The starting design was a 121-residue nanobody against an AMP-binding enzyme C-terminal domain-containing protein from Moraxellaceae. All structures and binding effects here are model predictions, not experimental findings.

Target: MASSILPSDYAVTDEDGYFYILGRTDDVINVAGHRIGTQEIEEAISTHPKMAECAVVGIQDELKGELPIAFCVLKDQSQVETTENRFRIEQQVIGAVVKSLGGIARPAAIYFPQALPKTRSGKILRRSIRALAEDRPTGDMSTLDNPAAIDAIKQSMKDY

Starting nanobody: QVQLVESGGGLVQAGGSLRLSCAASGFTSSDYNNHWYRQAPGKEREWVAAISSDEDTTHYADSVKGRFTISRDNAKNTVYLQMNSLKPEDTAVYYCNVELISFDAPDPSYWGQGTQVTVSA

In silico complex, binder last:
């Protein structure tokens, strides 16, 4: 039961009177003219039994506008220490996304960082992840609680 | 009824090239990934390369990266391993493998009989 709505959150009511907390409005990307919620992609990835958490961001693409990029933290990071197992999990994640949301939502890349950058309250800093994925400055990181996660993101992209 | 048949192995001098083929038959779906493995005498089986069912993703073991290329011809249900700049340490039996995409069954489901590759110094 959604008993209150905070000013920073968005909610809608369905036909049956249920309240939903929608994701952030800045979590929508445009892939080849289709508006796709990155939260929907994250939810599909989270169905994978080895997944602890993930973050999906959009990066610029000259042809399609934006492409989804997934950063996946596994429950057991040793599962991606070999290239063979990384390929296996990568294909399972792609399969889950495509079956749930269709081919347009297929992540263009999937990375396995040891941690995601977060605030003290546990909020994932997706804008910072996007900046790192696009090789841009992240700007002011004063709300960042776990600085090592920046290097974890960078390292995950180099491992490919 | 499922069969994987490797071919293209043989004897080659160091620095030479070989192209291995693996013809797949008896599958009811193309929704599977292909792998190549190899095993030298007295050693454990070693993963070599993989290609996804849609051909968009390939990965290689560090020992072969830059020298070997995996590819797939869906019209022929055949996967290939182009092996260039061969070294004596590439000597092994090479096995084709098909892996079904499943959370519940991470082990490969089907193996070929293997084809011998021997690289002379």

Residues are numbered sequentially along each chain, not by an antibody scheme. The nanobody sat against a target helix, with N33, H35, A50, S52, T57 and H59 gathered around the target's F87. Its framework residues Y37 and W47 met target E84, while D54 and E99 formed salt bridges with target R106 and R88, respectively. CDR3 reached target Q92 and the loop carrying H48 and P49. Every swap below is in the nanobody.

## Trial 1

The swaps were H35→W + T57→Y + I101→K + F103→D. H35 and T57 had packed on target F87, I101 had grazed Q91, and F103 had rested on H48, P49, Q92 and A96. The variant ranked far worse and had no reliable pose. Crowding around F87 or a charge replacing F103's ring could each be responsible.

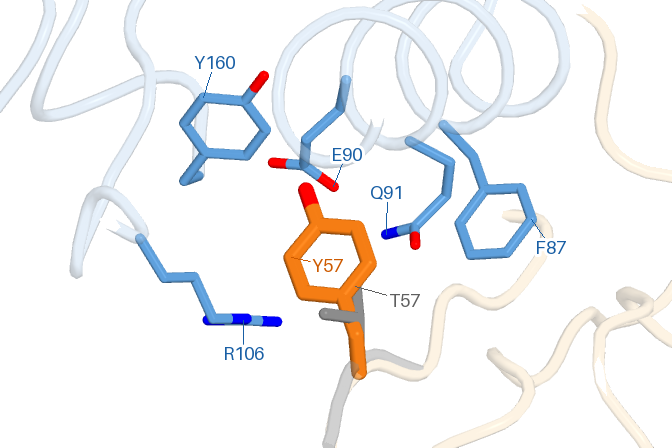
T57→Y overlaid on the earlier pose near target F87, E90 and R106, with the old side chain gray, the new one orange and target residues blue. In every panel, a dashed line is a polar contact in that particular model; some don't hold up in repeat predictions, and the text doesn't count them.

## Trial 2

I101→D + D104→R changed CDR3 residues that had only brushed target Q91 (I101) or made no steady contact (D104). The prediction was essentially unchanged, and the start remained the running best. D101 still brushed Q91, and R104 gained a backbone hydrogen bond to Q92, a contact that needs no particular side chain.

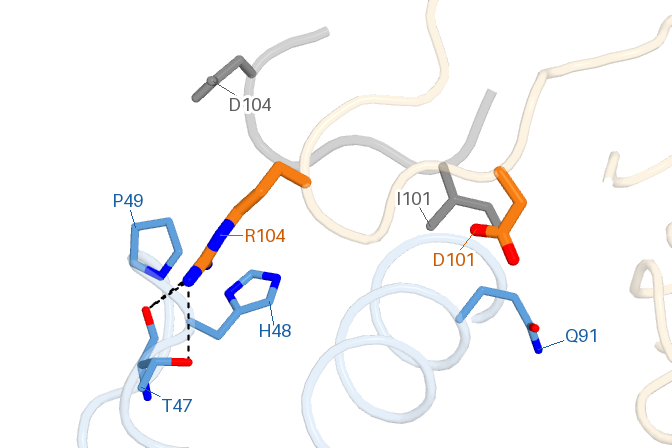
I101→D + D104→R beside target H48, P49 and Q91.

## Trial 3

A50→V + S52→M + D56→I + T57→A reworked CDR2, where A50, S52 and T57 had lain against target F87 and D56 had skimmed R106. This came out far behind in the prediction, without a dependable pose. Enlarging two small residues and trimming a third may have spoiled the fit around the ring.

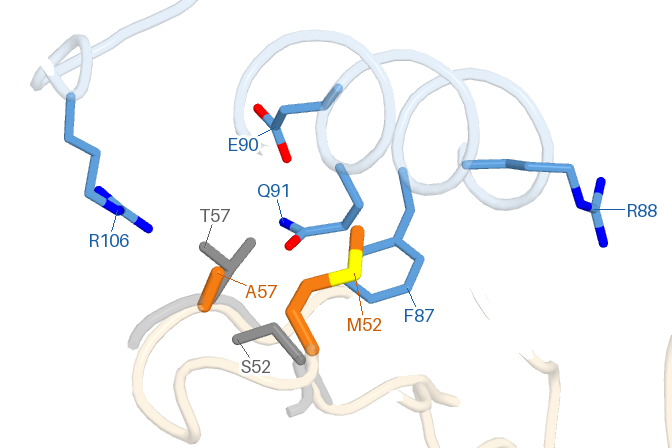
S52→M + T57→A overlaid on the earlier pose near target F87, Q91 and R106.

## Trial 4

In N33→D + T57→N + E99→P + P106→F, the first two positions had touched target F87, E99 had paired with R88, and the nanobody's P106 had no steady partner. The result was a much poorer predicted binder that could not be placed confidently. Proline cannot form a salt bridge, and aspartate is an unfavorable neighbor for an aromatic face, so either may have contributed.

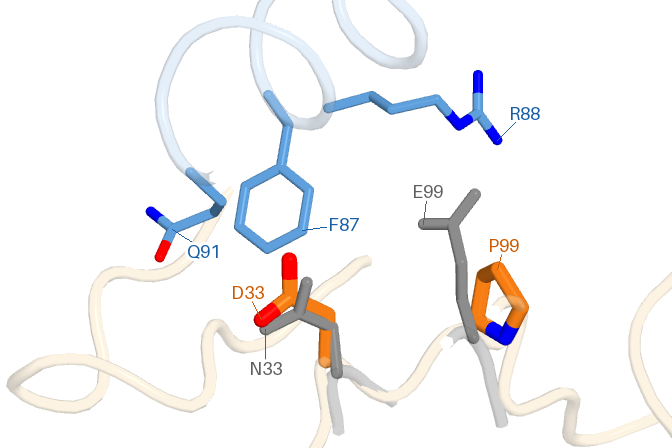
N33→D + E99→P overlaid on the earlier pose beside target F87, R88 and Q91.

## Trial 5

A50→L + S52→T + D54→E + T57→Y altered three residues against target F87, along with D54, the partner of R106. The design ranked far worse, and its placement was uncertain. Since glutamate keeps the negative charge, added bulk around F87 seems the likelier cause.

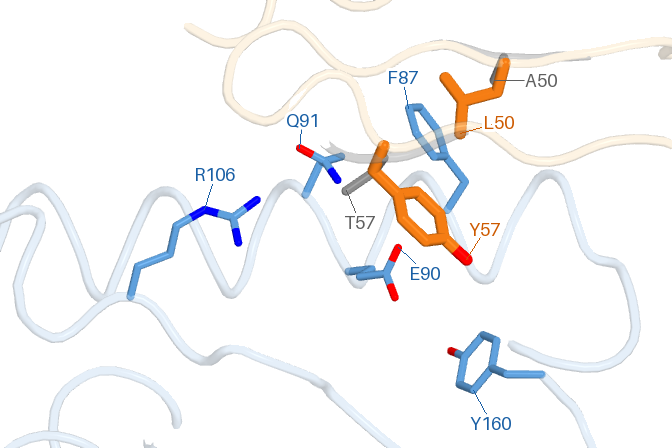
A50→L + T57→Y overlaid on the earlier pose near target F87, E90 and Y160.

## Trial 6

The swaps were A50→W + T57→Y + S102→Q + F103→Y. A50 and T57 had flanked target F87, S102 had made a backbone hydrogen bond to Q92, and F103 had covered the patch around H48. Together they were predicted to diminish binding sharply. No convincing pose emerged, perhaps because two large rings could not fit beside F87.

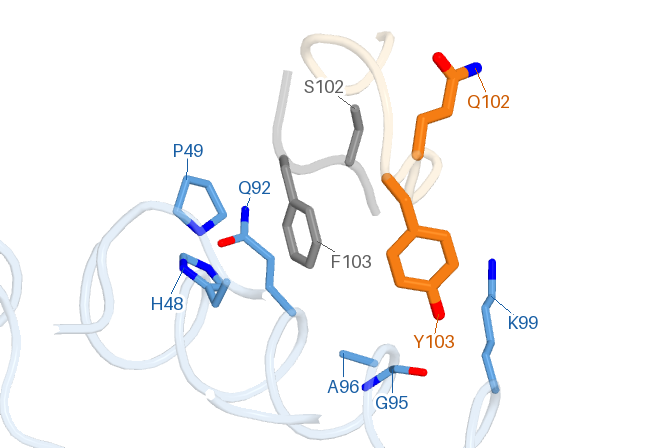
S102→Q + F103→Y overlaid on the earlier pose near target H48, P49, Q92 and A96.

## Trial 7

S52→R + P106→A changed one residue touching target F87 and one with no lasting contact. The pair fell far behind in the prediction and gave no trustworthy pose. Arginine is the stronger suspect, being long and positive near the target's R106, though losing proline could also have loosened CDR3.

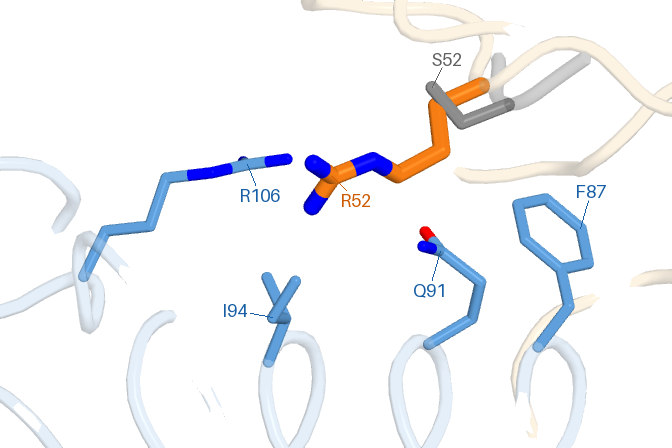
S52→R among target F87, Q91, I94 and R106.

## Trial 8

A50→G + S102→T replaced an alanine packed on target F87 and a serine whose backbone bonded to Q92. It ranked worse. T102 kept the hydrogen bond, but G50 hardly reached F87, suggesting that alanine's methyl group filled useful space.

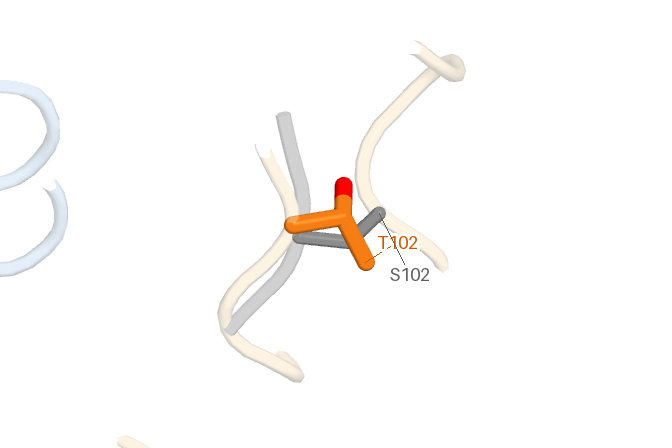
S102→T, with no target residue close enough to be drawn.

## Trial 9

D56→L + A105→G changed a CDR2 residue that had skimmed target R106 and a CDR3 residue with no steady contact. The variant came out ahead in the prediction and became the running best. L56 packed on R106, G105 made no steady contact, and F103 lost its packing on H48. Leucine probably suited the hydrocarbon stretch of the arginine while D54 still met its charge, although an effect of glycine on the loop cannot be excluded.

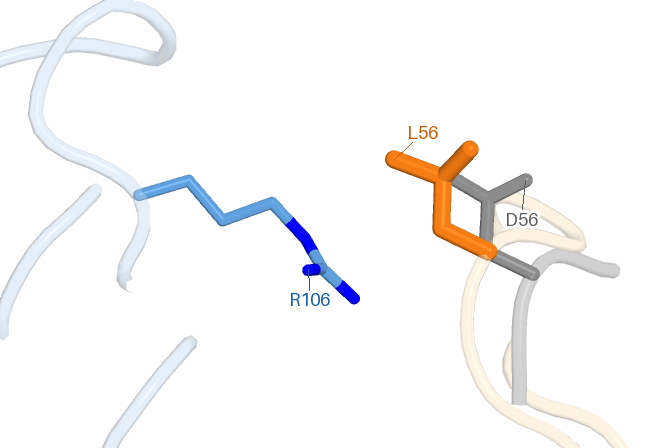
D56→L next to target R106.

## Trial 10

A50→I + F103→L was applied to the new running best, where A50 packed on target F87 and F103 only brushed Q92. This was a far poorer predicted binder, with no settled pose. With F103 so lightly engaged, a branched side chain crowding position 50 is the more plausible explanation.

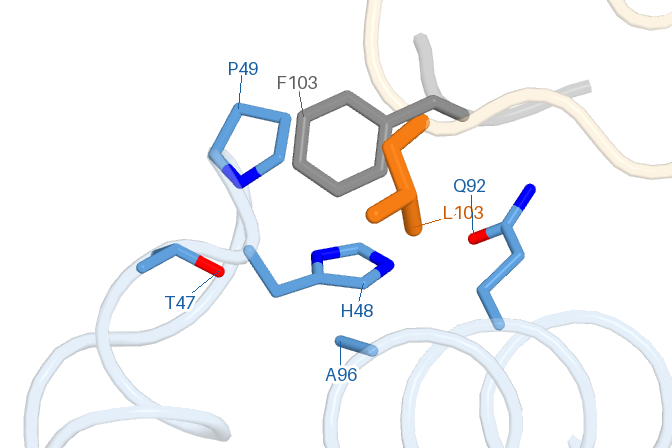
F103→L near target H48, P49, Q92 and A96.

## Trial 11

N33→F + S52→E replaced two small, neutral residues lying against target F87. The design ranked far worse and could not be positioned reliably. Two phenylalanines can stack, but there may have been no room here, and burying glutamate would also be costly.

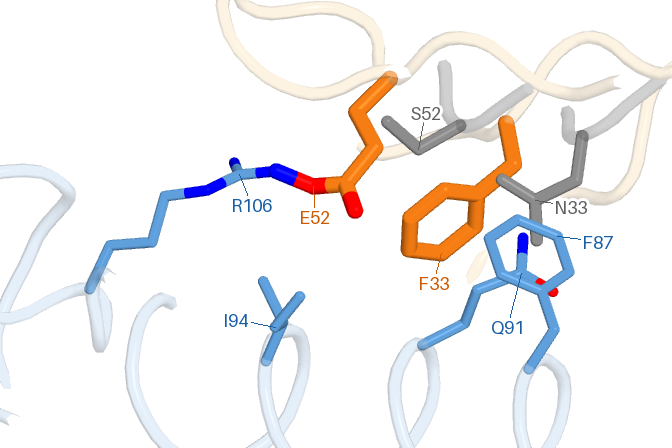
N33→F + S52→E around target F87, Q91 and R106.

## Trial 12

In D54→I + E99→D + S102→R + D107→V, D54 and E99 had been salt-bridged to target R106 and R88, S102 had grazed Q92, and D107 had grazed R88 and Q92. The swaps were predicted to diminish binding greatly. D99 kept its bridge, but I54 made no steady contact. The nanobody's E55 took over the pairing with R106, while L56 lost its packing there and T57 lost both F87 and a hydrogen bond to R106. D54 may therefore have been holding CDR2 in register.

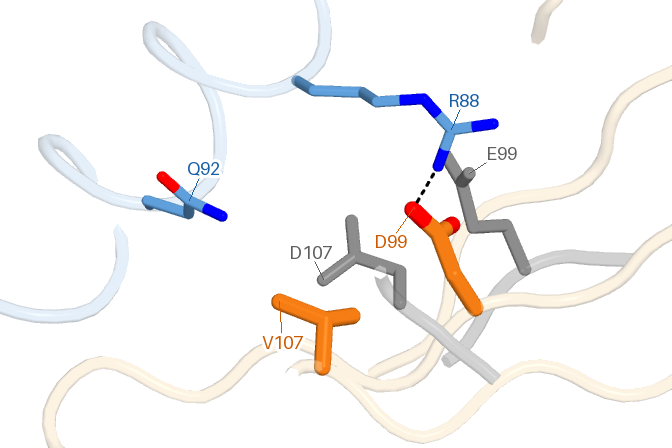
E99→D + D107→V beside target R88 and Q92.

## Trial 13

The swaps were N33→V + L56→Q + I101→T + D104→W. N33 had packed on target F87 and L56 on R106, I101 had brushed Q91 and Q92, and D104 had no steady partner. The variant came out behind in the prediction. V33 packed on F87 and Q91, and W104 on A96, but Q56 let go of R106. T57 lost its hydrogen bond to R106, and H59 traded one with E90 for one with Y160. The added packing apparently did not make up for these losses.

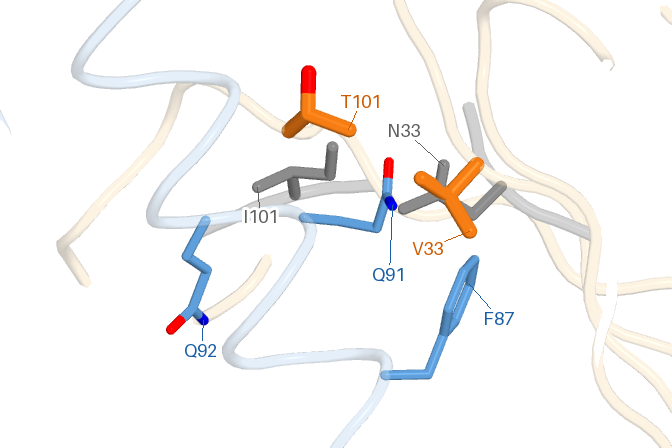
N33→V + I101→T near target F87, Q91 and Q92.

## Trial 14

S29→I + I101→D + D104→R + P108→E changed positions with no steady target contact, apart from I101's light touch on Q91 and Q92. It was a better predicted binder and became the running best. None of the new residues held a steady contact, so contacts do not explain the gain. The middle two swaps had been neutral together in trial 2, which hints at the other two or at the changed background.

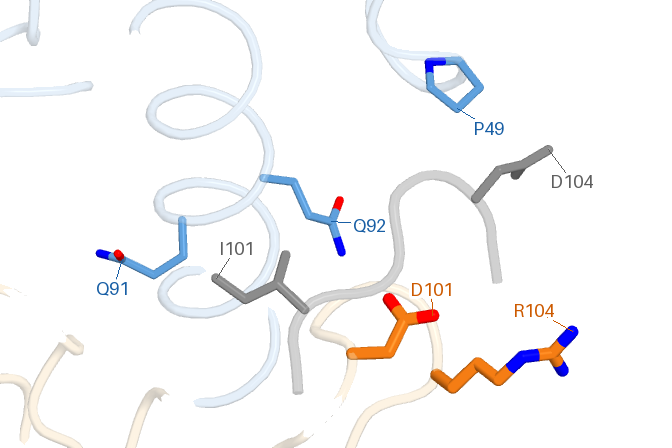
I101→D + D104→R near target P49, Q91 and Q92.

## Trial 15

In T28→S + E99→V + S102→D + F103→Y, T28 had no steady partner, E99 had paired with target R88, S102 had bonded to Q92, and F103 had packed on H48 and Q92. The design ranked worse. Y103 added a hydrogen bond to T47 and packing on P49, but V99 barely reached R88 and D102 lost Q92. The nanobody's R104 also came close to the target's like-charged K99. The missing salt bridge is a likely contributor.

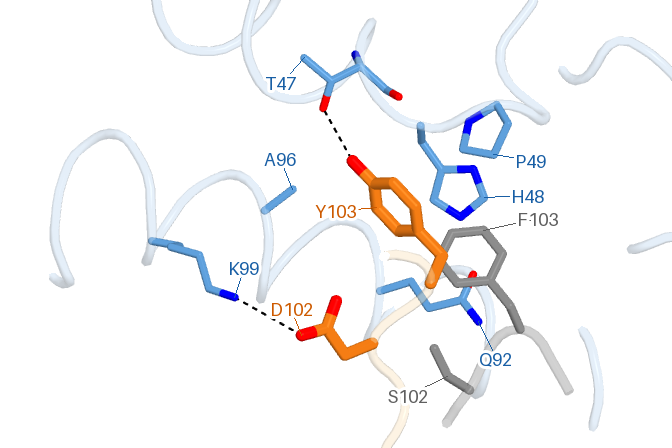
S102→D + F103→Y near target T47, H48 and Q92, with the old binder overlaid on the new pose.

## Trial 16

I51→V + S52→T + D54→G + T57→N altered CDR2, where I51 had grazed target F87, S52 and T57 had packed on it, and D54 and T57 had bonded to R106. This came out far behind in the prediction. V51, G54 and N57 made no steady contact, and T52 only brushed F87 and Q91. N33 shifted from F87 to Q91, and L56 left R106, suggesting that the nanobody slipped once CDR2 lost its hold.

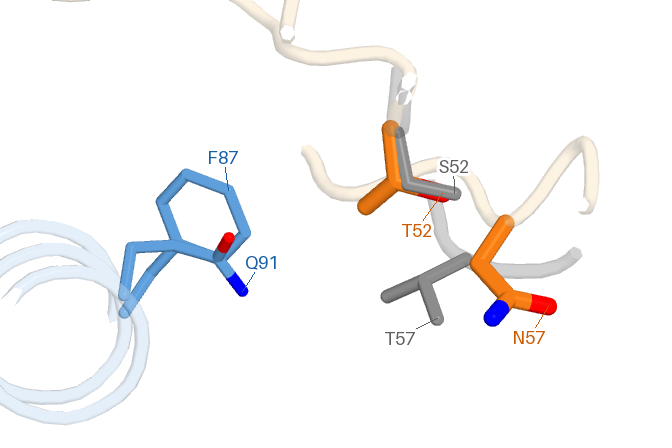
S52→T + T57→N near target F87 and Q91, with the old binder overlaid on the new pose.

## Trial 17

H35→Y + S52→Y + T57→F + H59→I replaced four residues around target F87. T57 had also hydrogen-bonded to R106, and H59 to E90. The variant ranked far worse, with no credible pose. Three larger rings probably overfilled the site, and neither F57 nor I59 could supply the side-chain hydrogen bonds.

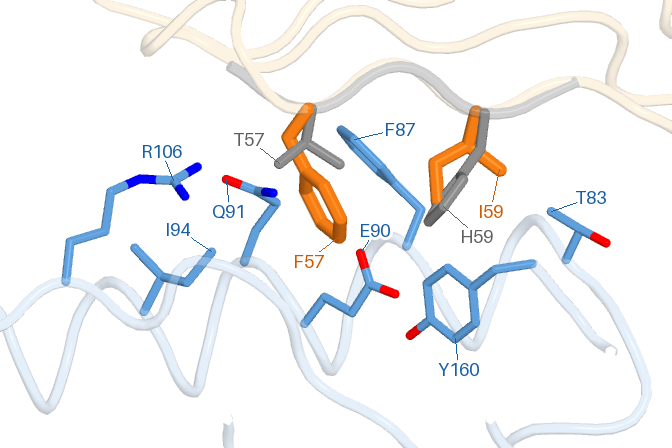
T57→F + H59→I overlaid on the earlier pose near target F87, E90, R106 and Y160.

## What the target wants

The overall best came from trial 14 and carried S29→I + D56→L + I101→D + D104→R + A105→G + P108→E. It ranked far better than the start, with a confidently predicted interface.

Final nanobody: QVQLVESGGGLVQAGGSLRLSCAASGFTISDYNNHWYRQAPGKEREWVAAISSDELTTHYADSVKGRFTISRDNAKNTVYLQMNSLKPEDTAVYYCNVELDSFRGPDESYWGQGTQVTVSA

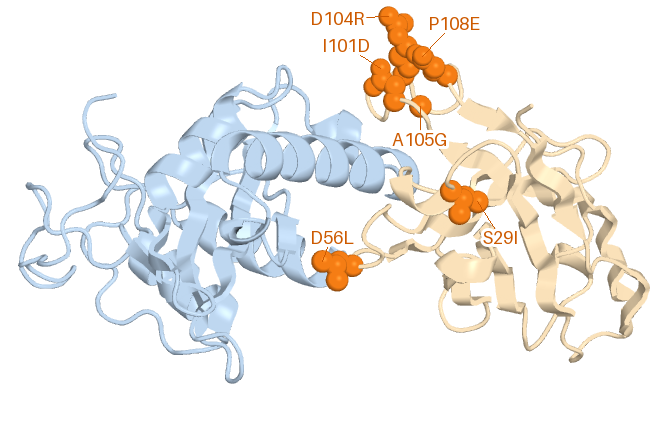
The whole final complex, with the target pale blue, the nanobody pale orange and side chains that differ from the start as orange spheres.

The predictions favor a snug cradle for target F87, built from the nanobody's N33, H35, A50, S52, T57 and H59. Every variant that changed A50, S52 or T57 ranked worse, usually far worse, although none of those swaps was tested alone. Small side chains seem to suit these positions, with glycine probably too small at 50.

Around that center, the predictions favor acidic residues at 54 and 99 facing target R106 and R88, leucine at 56 along R106, and hydrogen bonds from T57 to R106 and H59 to E90. Framework Y37 and W47, never varied, met target E84, while the S102 backbone and F103 ring held the edge at Q92 and H48. Positions 101 and 104 tolerated charged replacements. The changes to avoid, by these predictions, are added bulk or charge beside F87 and removal of either salt-bridging acid.